The target is a sulfurtransferase.

Target sequence: MALEVNGKTIETDDHGNLADPHTWDQDVAMAIAAADDTMGELTQEHFDVLKYLREEFFNNNGNQPMERQINKDMGKIWGKKISSKDLYNLFPGAPSKQGNRIAGLPYVNRKGGY

Starting minibinder sequence: HFFAFYLGGEFKKLFKKKKGGGKKTKKEEKKLKKKFRLFIKMVVIVKKILKKWVKANGGSKAAKRIAEMIFLKIMRIVAYIILRMN

The two are predicted to dock like this:
């Protein structure tokens, strides 16, 4: 499976996750989200979460945080307490699974997908 | 459905570099990015409109199929227009 972004062919796996996380940029993120029936336009708040997820993956031994950890850490980053509802408003298809896919990271293959 | 839309040959022309061509200037790369971002914005808008139409028509399989066909036709026209922009 593949995406066409800015004249480049970007390979995806069977789940729609990028085959190579290094091929990602913001335009790739926008293309993935546009193809997702549940997503709207990506905002700065979306990109804040995507940046966090990528930093956890590349700088923390491939860590792909669960929803509760994402909520806690984004609250810290944004300097305010946020709810699970706030994250689902950004990523209706679940913050961890959908967020990691749009962030160009590998498929989260754990039971429950949280 | 809409995800497969990006794999169509005609839309590849909008975003592909010419093979074996010279290096693109910084200005040409910026124009290509603007066209791509405009195309993506139009995908989001048209998809939203057609999803509302499907819901208004009961969310049926037939309505979804019609919306997918209309989506592809509209986006082909949008791509053609964007491709011709200076």
């Amino acid at each position: 499976m593949a995406l066409e972004v800015n004249g480049k062919t970007i390979e995806t796996d069977d789940h729609g996750n990028l085959a190579d996380p290094h091929t990602w940029d913001q335009d790739v993120a926008m293309a993935i989200a546009a193809a997702d029936d549940t997503m709207g336009e990506l905002t700065q708040e979306h990109f804040d979460v995507l940046k966090y997820l990528r930093e956890e993956f590349f700088n923390n031994n491939g860590n792909q945080p669960m929803e509760r950890q994402i909520n806690k850490d984004m609250g810290k980053i944004w300097g305010k307490k946020i709810s699970s509802k706030d994250l689902y408003n950004l990523f209706p298809g679940a913050p961890s699974k959908q967020g990691n896919r749009i962030a160009g990271l590998p498929y989260v293959n754990r039971k429950g997908g949280y | 459905h809409f995800f497969a839309f990006y794999l169509g040959g005609e839309f590849k022309k909008l975003f592909k570099k010419k093979k074996g061509g010279g290096k693109k200037t910084k200005k040409e790369e910026k124009k290509l990015k603007k066209k791509f971002r405009l195309f993506i914005k139009m995908v989001v808008i048209v998809k939203k409109i057609l999803k509302k139409w499907v819901k208004a028509n009961g969310g049926s399989k037939a309505a979804k199929r019609i919306a997918e066909m209309i989506f592809l036709k509209i986006m082909r026209i949008v791509a053609y227009i964007i491709l011709r922009m200076n």

All structures and binding outcomes here are computational predictions, and none has been measured.

The first mutant puts glutamine in place of the binder's Lys16 and lysine in place of its Ile40, and is predicted to bind far worse than its parent, the starting design. Lys16 forms a salt bridge with target Glu4, while Ile40, on the binder's third helix, rests against the target's helical Met30, Ala31 and Ala34. The mutant cannot be placed reliably, plausibly because it removes an ion pair and pushes a charge into a nonpolar patch.

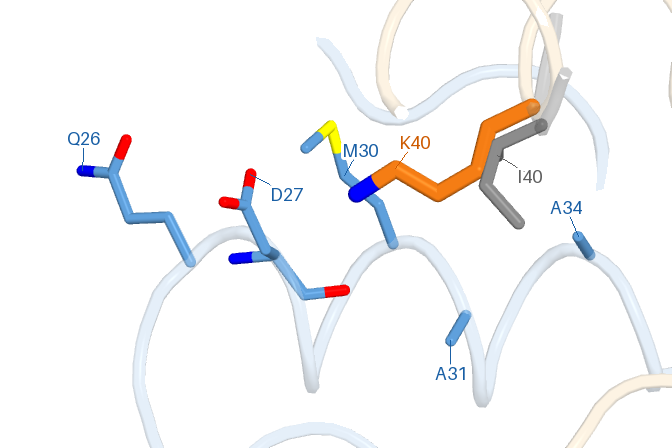
Lysine in place of Ile40, laid onto the parent's pose near target Met30, Ala31 and Ala34, with the old side chain gray, the new one orange and target residues blue. These views use one predicted model apiece and draw its polar contacts as dashes; the text counts only contacts that most of the models share.

Histidine in place of Lys33 with glutamate in place of Arg37 is predicted to be strongly deleterious. Both original residues reach from the third helix to form salt bridges with target Asp27. Histidine is mostly uncharged and glutamate would repel that aspartate, which may explain why no dependable complex emerges.

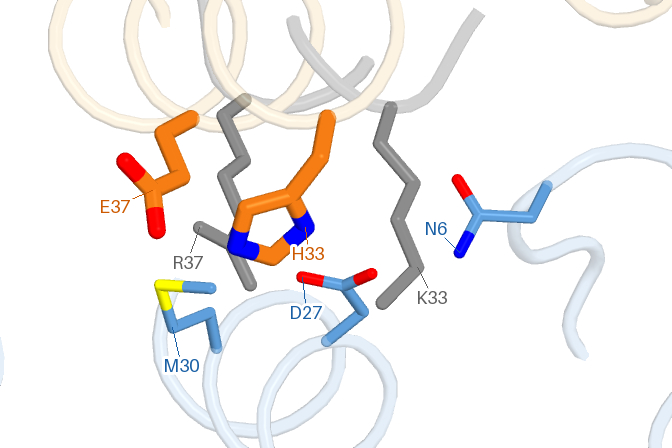
Histidine in place of Lys33 and glutamate in place of Arg37, with target Asn6, Asp27 and Met30.

With leucine in place of Phe2 and glutamate in place of Lys51, the binder scores below the parent. Phe2, on the first helix, only grazes target Asp37, whereas Lys51, on the third, hydrogen-bonds to that residue's backbone. The mutant's placement is uncertain, but glutamate cannot donate such a bond and would face an acidic loop.

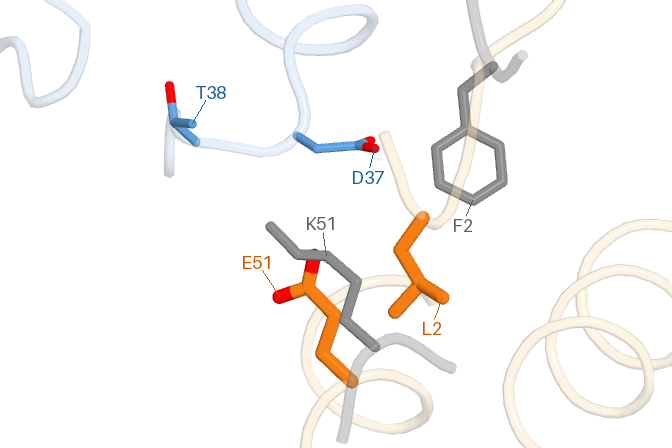
Glutamate in place of Lys51 and leucine in place of Phe2, with target Asp37 and Thr38.

Tyrosine in place of Phe3 with glutamine in place of Lys51 is predicted to be beneficial. Where Phe3 hardly reaches target Ala35, the tyrosine lies against both Ala35 and Asp37. Gln51 keeps the hydrogen bond to the backbone of target Asp37, and binder Lys47 gains bonds to the backbone of target Ala33 and Met39. Either mutation could be responsible, and both pass into the new parent.

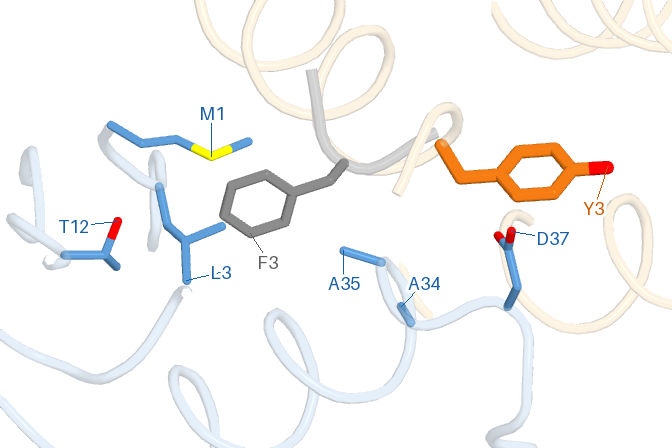
Tyrosine in place of Phe3, with target Ala34, Ala35 and Asp37.

Leucine in place of Lys24, combined with lysine in place of Gln51, is expected to hurt. Loop position 24 makes no lasting target contact with either side chain. The restored Lys51 still bonds to the backbone of target Asp37, but binder Lys47 loses its newly gained bonds. This suggests that neutral glutamine helps the nearby Lys47 settle, although Leu24 may also contribute to the decline.

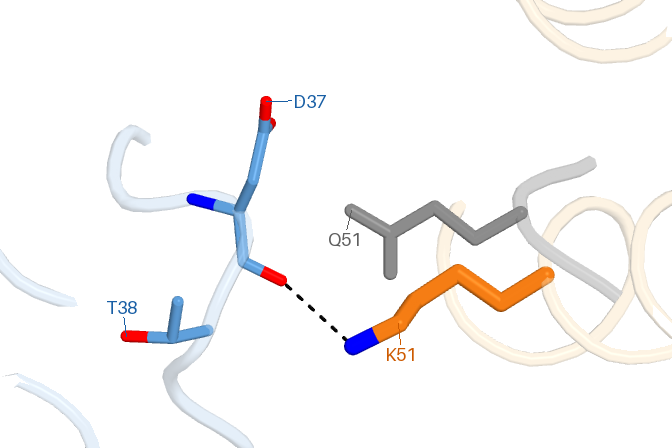
Lysine in place of Gln51, with target Asp37 and Thr38.

A mutant with tyrosine in place of Phe11 and glutamate in place of Ile40 scores far below the parent. Phe11, on the second helix, leans on target Glu4, and Ile40 covers the nonpolar patch around target Met30. No convincing bound arrangement remains. As with lysine at position 40, burying a charge seems the likelier problem, though neither charged residue is tested alone.

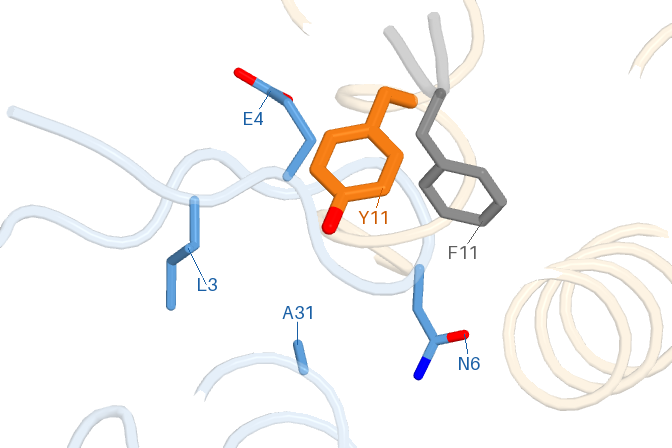
Tyrosine in place of Phe11, laid onto the parent's pose near target Leu3, Glu4 and Asn6.

Tyrosine in place of Phe15 with leucine in place of Phe36 is predicted to be severely damaging. In this parent Phe15, on the second helix, has no persistent target contact, while Phe36, on the third, spans target Val5, Asn6 and Asp27. The mutant finds no clear position, perhaps because leucine lacks the broad, flat face needed to bridge the target's strand and helix.

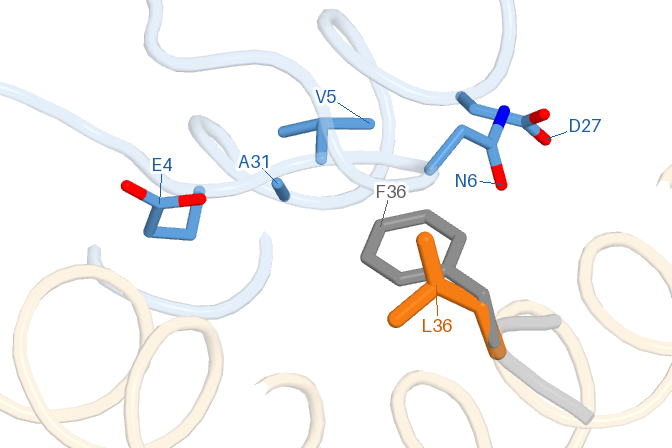
Leucine in place of Phe36, with target Val5, Asn6 and Asp27.

Leucine in place of both Phe15 and Phe36 is predicted to bind far worse. The ring over target Val5, Asn6 and Asp27 is again missing, and the complex is again unresolved. The same result with a different residue at position 15 casts suspicion on the shared Leu36.

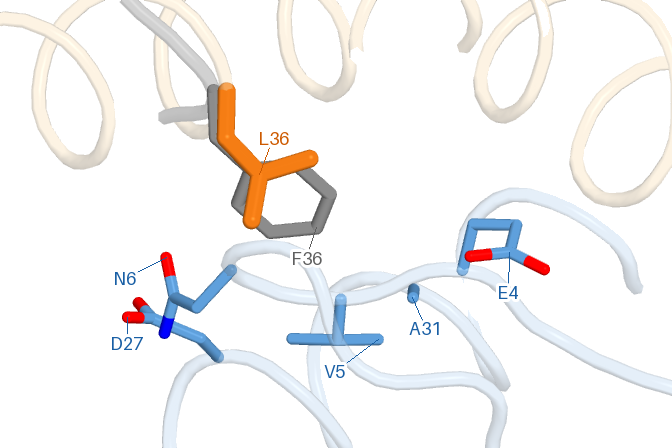
Leucine in place of Phe36, among target Glu4, Val5, Asn6, Asp27 and Ala31.

Phenylalanine in place of both Leu7 and Ile40 is predicted to be deleterious. On the first helix, Phe7 keeps the contact with target Ala35 and adds target Leu3. Phe40 covers the same residues as the isoleucine, and binder Phe36 now also meets target Gly7. These contacts do not explain the decline.

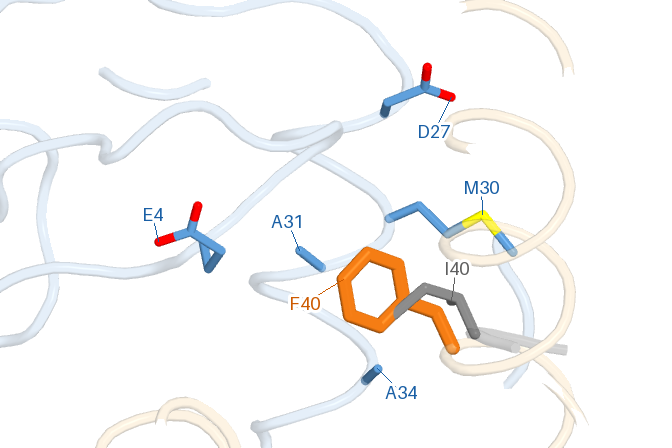
Phenylalanine in place of Ile40, with target Met30, Ala31 and Ala34.

With serine in place of Phe15 and histidine in place of Phe36, the design scores below the parent. Position 15 still has no stable contact. His36 stays against target Val5 and hydrogen-bonds to the backbone of target Glu4, but gives up the packing against target Asn6 and Asp27. Binder Lys12 gains a hydrogen bond to target Thr9. The loss is milder than in the Leu36 mutants, suggesting that a smaller aromatic ring partly fills the role.

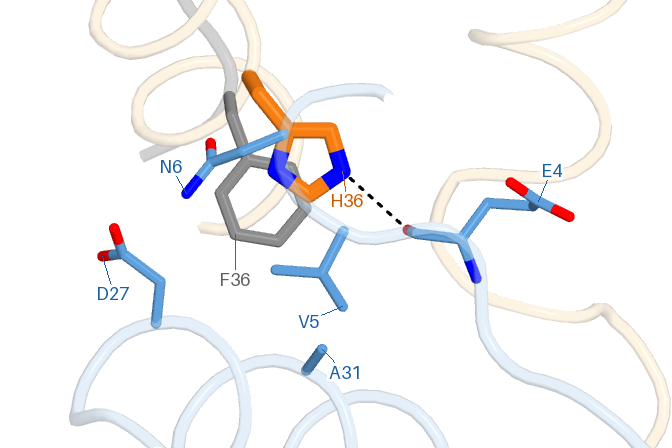
Histidine in place of Phe36, with target Glu4, Val5, Asn6 and Asp27.

Lysine in place of Leu32 together with leucine in place of Phe36 is expected to hurt greatly. The original residues, a turn apart on the third helix, both touch target Asn6, and the mutant has no well-defined binding position. Leu36 is again a suspect, so little can be concluded about Lys32.

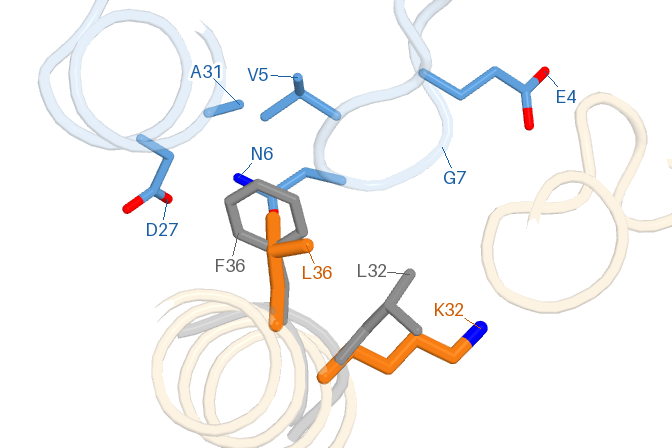
Leucine in place of Phe36 and lysine in place of Leu32, with target Val5, Asn6, Gly7 and Asp27.

Aspartate in place of Phe36 with methionine in place of Val44 scores far below the parent. Val44, further along the third helix, fits against target Ala34, Gly40 and Glu41. The new contacts cannot be assigned, but aspartate would replace a packing ring with a negative charge beside target Asp27, and methionine may be too long for the valine's site.

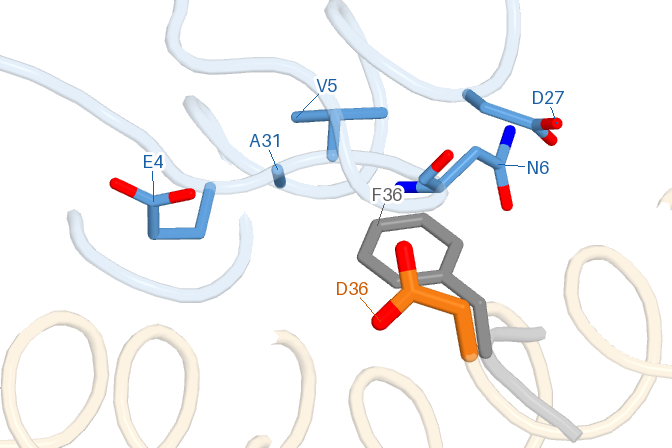
Aspartate in place of Phe36, laid onto the parent's pose near target Val5, Asn6 and Asp27.

Aspartate in place of Phe36 with glutamine in place of Lys47 is predicted to be highly damaging. From the third helix, Lys47 hydrogen-bonds to the backbone of target Ala33, Ala34, Asp36 and Met39, where a helix ends and turns into a loop. Exposed carbonyls at such a site suit a positive amine, which glutamine lacks. No reliable complex is found, though Asp36 in the binder could account for that by itself.

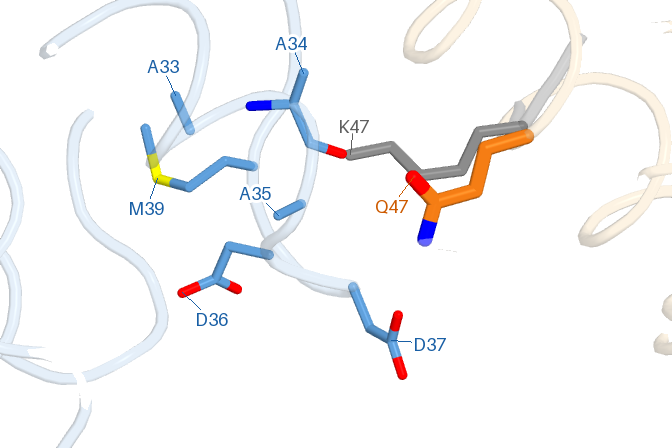
Glutamine in place of Lys47, laid onto the parent's pose near target Ala33, Ala34, Asp36 and Met39.

A mutant with asparagine in place of Gly8 and phenylalanine in place of Val43 is predicted to bind better. Position 8, on the first helix, goes from brushing target Glu4 to brushing target Ala2 and Leu3. On the third helix, Phe43 meets target Ala34 as the valine does. Elsewhere, binder Ala4 gains a backbone-to-backbone hydrogen bond with target Ala35 and binder Lys48 reaches target Gly40, while binder Phe36 leaves target Asn6. The larger side chains may reseat the helices, and both are carried forward in the new parent.

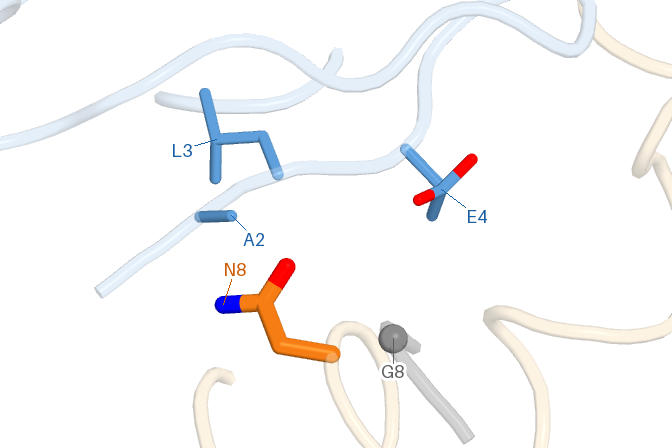
Asparagine in place of Gly8, with target Ala2, Leu3 and Glu4.

Methionine in place of Phe43 with glutamate in place of Arg76 is predicted to be very deleterious. Met43 loses the contact with target Ala34, and position 76, on the fourth helix, has no regular target contact before or after. The binder's His1, Tyr3 and Ala4 lose interactions at target Ala35 and Asp37. Binder Asn8 gains bonds to the backbone of target Ala2 and Glu4, and binder Leu32 settles against target Asn6, apparently without compensating. Phe43 may brace the binder's amino terminus, but an indirect effect of the charge reversal remains possible.

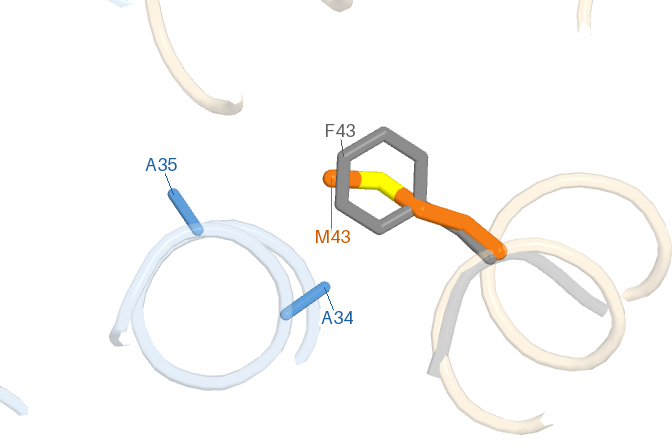
Methionine in place of Phe43, with target Ala34 and Ala35.

With lysine in place of Arg37 and glutamate in place of Lys47, the design is predicted to bind much worse. Arg37 pairs with target Asp27 and lies against target Met30, and lysine at least preserves its charge. Glutamate, however, cannot donate the hydrogen bonds that Lys47 makes to the target backbone, so it is the likelier reason this mutant has no settled position.

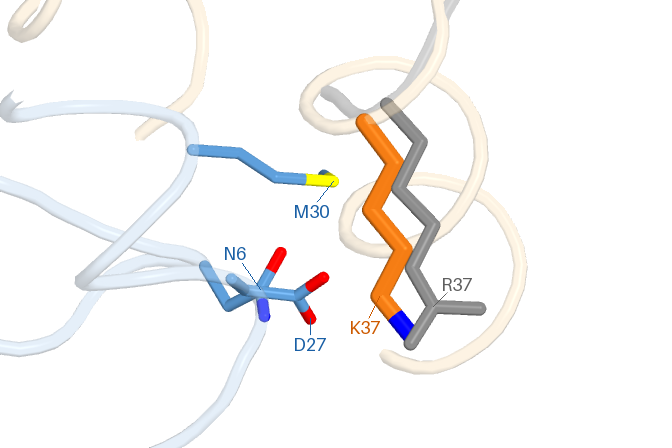
Lysine in place of Arg37, laid onto the parent's pose near target Asn6, Asp27 and Met30.

Serine in place of His1 with arginine in place of Leu32 is predicted to be advantageous. At the binder's amino terminus, His1 bonds through its backbone to target Asp37, whereas Ser1 hydrogen-bonds to both that residue and the backbone of target Ala35. Arg32, like the leucine, only skims target Asn6 and Gly7. A small polar residue may fit the target's helix end more closely, but the mutations are not tested separately. This mutant becomes the parent.

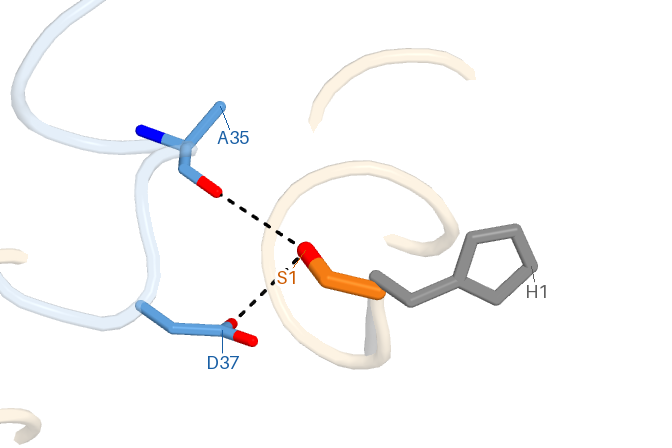
Serine in place of His1, with target Ala35 and Asp37.

Leucine in place of Phe15 with asparagine in place of Arg37 scores far below the parent. In this parent Phe15 shares a backbone hydrogen bond with target Gly7, which Leu15 does not keep. The short, neutral Asn37 loses the salt bridge and scarcely reaches target Asp27 and Met30. The binder's Ser1, Lys16 and Lys17 also lose contacts with target Ala35, Glu4 and Gly7, respectively, suggesting a loosening across the interface.

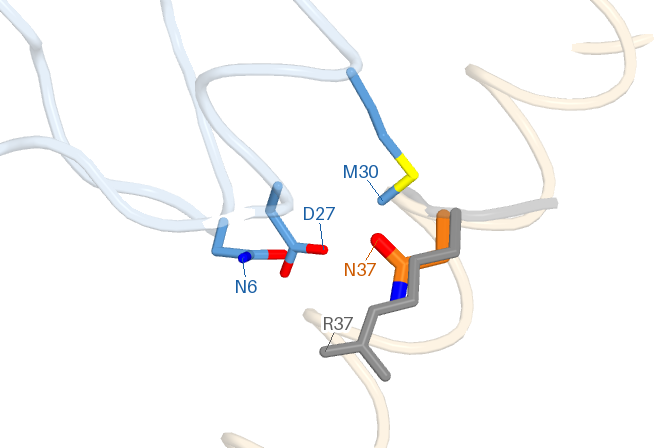
Asparagine in place of Arg37, with target Asn6, Asp27 and Met30.

The best design overall carries Ser1, Tyr3, Asn8, Arg32, Phe43 and Gln51. It is predicted to bind far better than the starting design, and its interface is modelled with confidence.

Final sequence: SFYAFYLNGEFKKLFKKKKGGGKKTKKEEKKRKKKFRLFIKMFVIVKKILQKWVKANGGSKAAKRIAEMIFLKIMRIVAYIILRMN

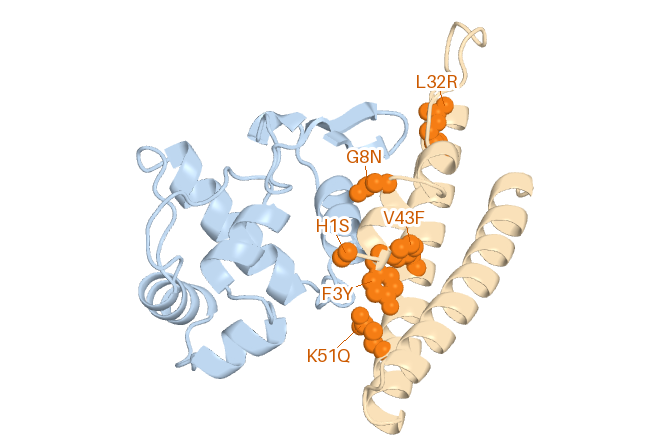
The whole final complex, with the target pale blue, the binder pale orange and side chains that differ from the start shown as orange spheres.

Against this target, the predictions favor a binder whose third helix supplies a nonpolar center flanked by positive charges. The center consists of an aromatic ring at position 36, preferably phenylalanine, over target Val5, and isoleucine at 40 against target Met30 and Ala34, with binder Leu7, Phe43 and Val44 gathered around that same alanine. On one side, binder Arg37 pairs with target Asp27. On the other, binder Lys47 and a neutral Gln51 hydrogen-bond to the backbone where the target's helix becomes a loop.

At the edges, the favored design sets Ser1, Tyr3 and the backbone of Ala4 against target Ala35, and Lys12 and residues 15 to 17 along target Glu4 and Gly7. The predictions disfavor a charge at binder position 40, leucine or aspartate at 36, acids at 37, 47 or 51, and loss of the Arg37 salt bridge, and extra bulk is no guarantee of improvement. Because every mutant carries a pair of mutations, each of these single-position preferences remains an inference.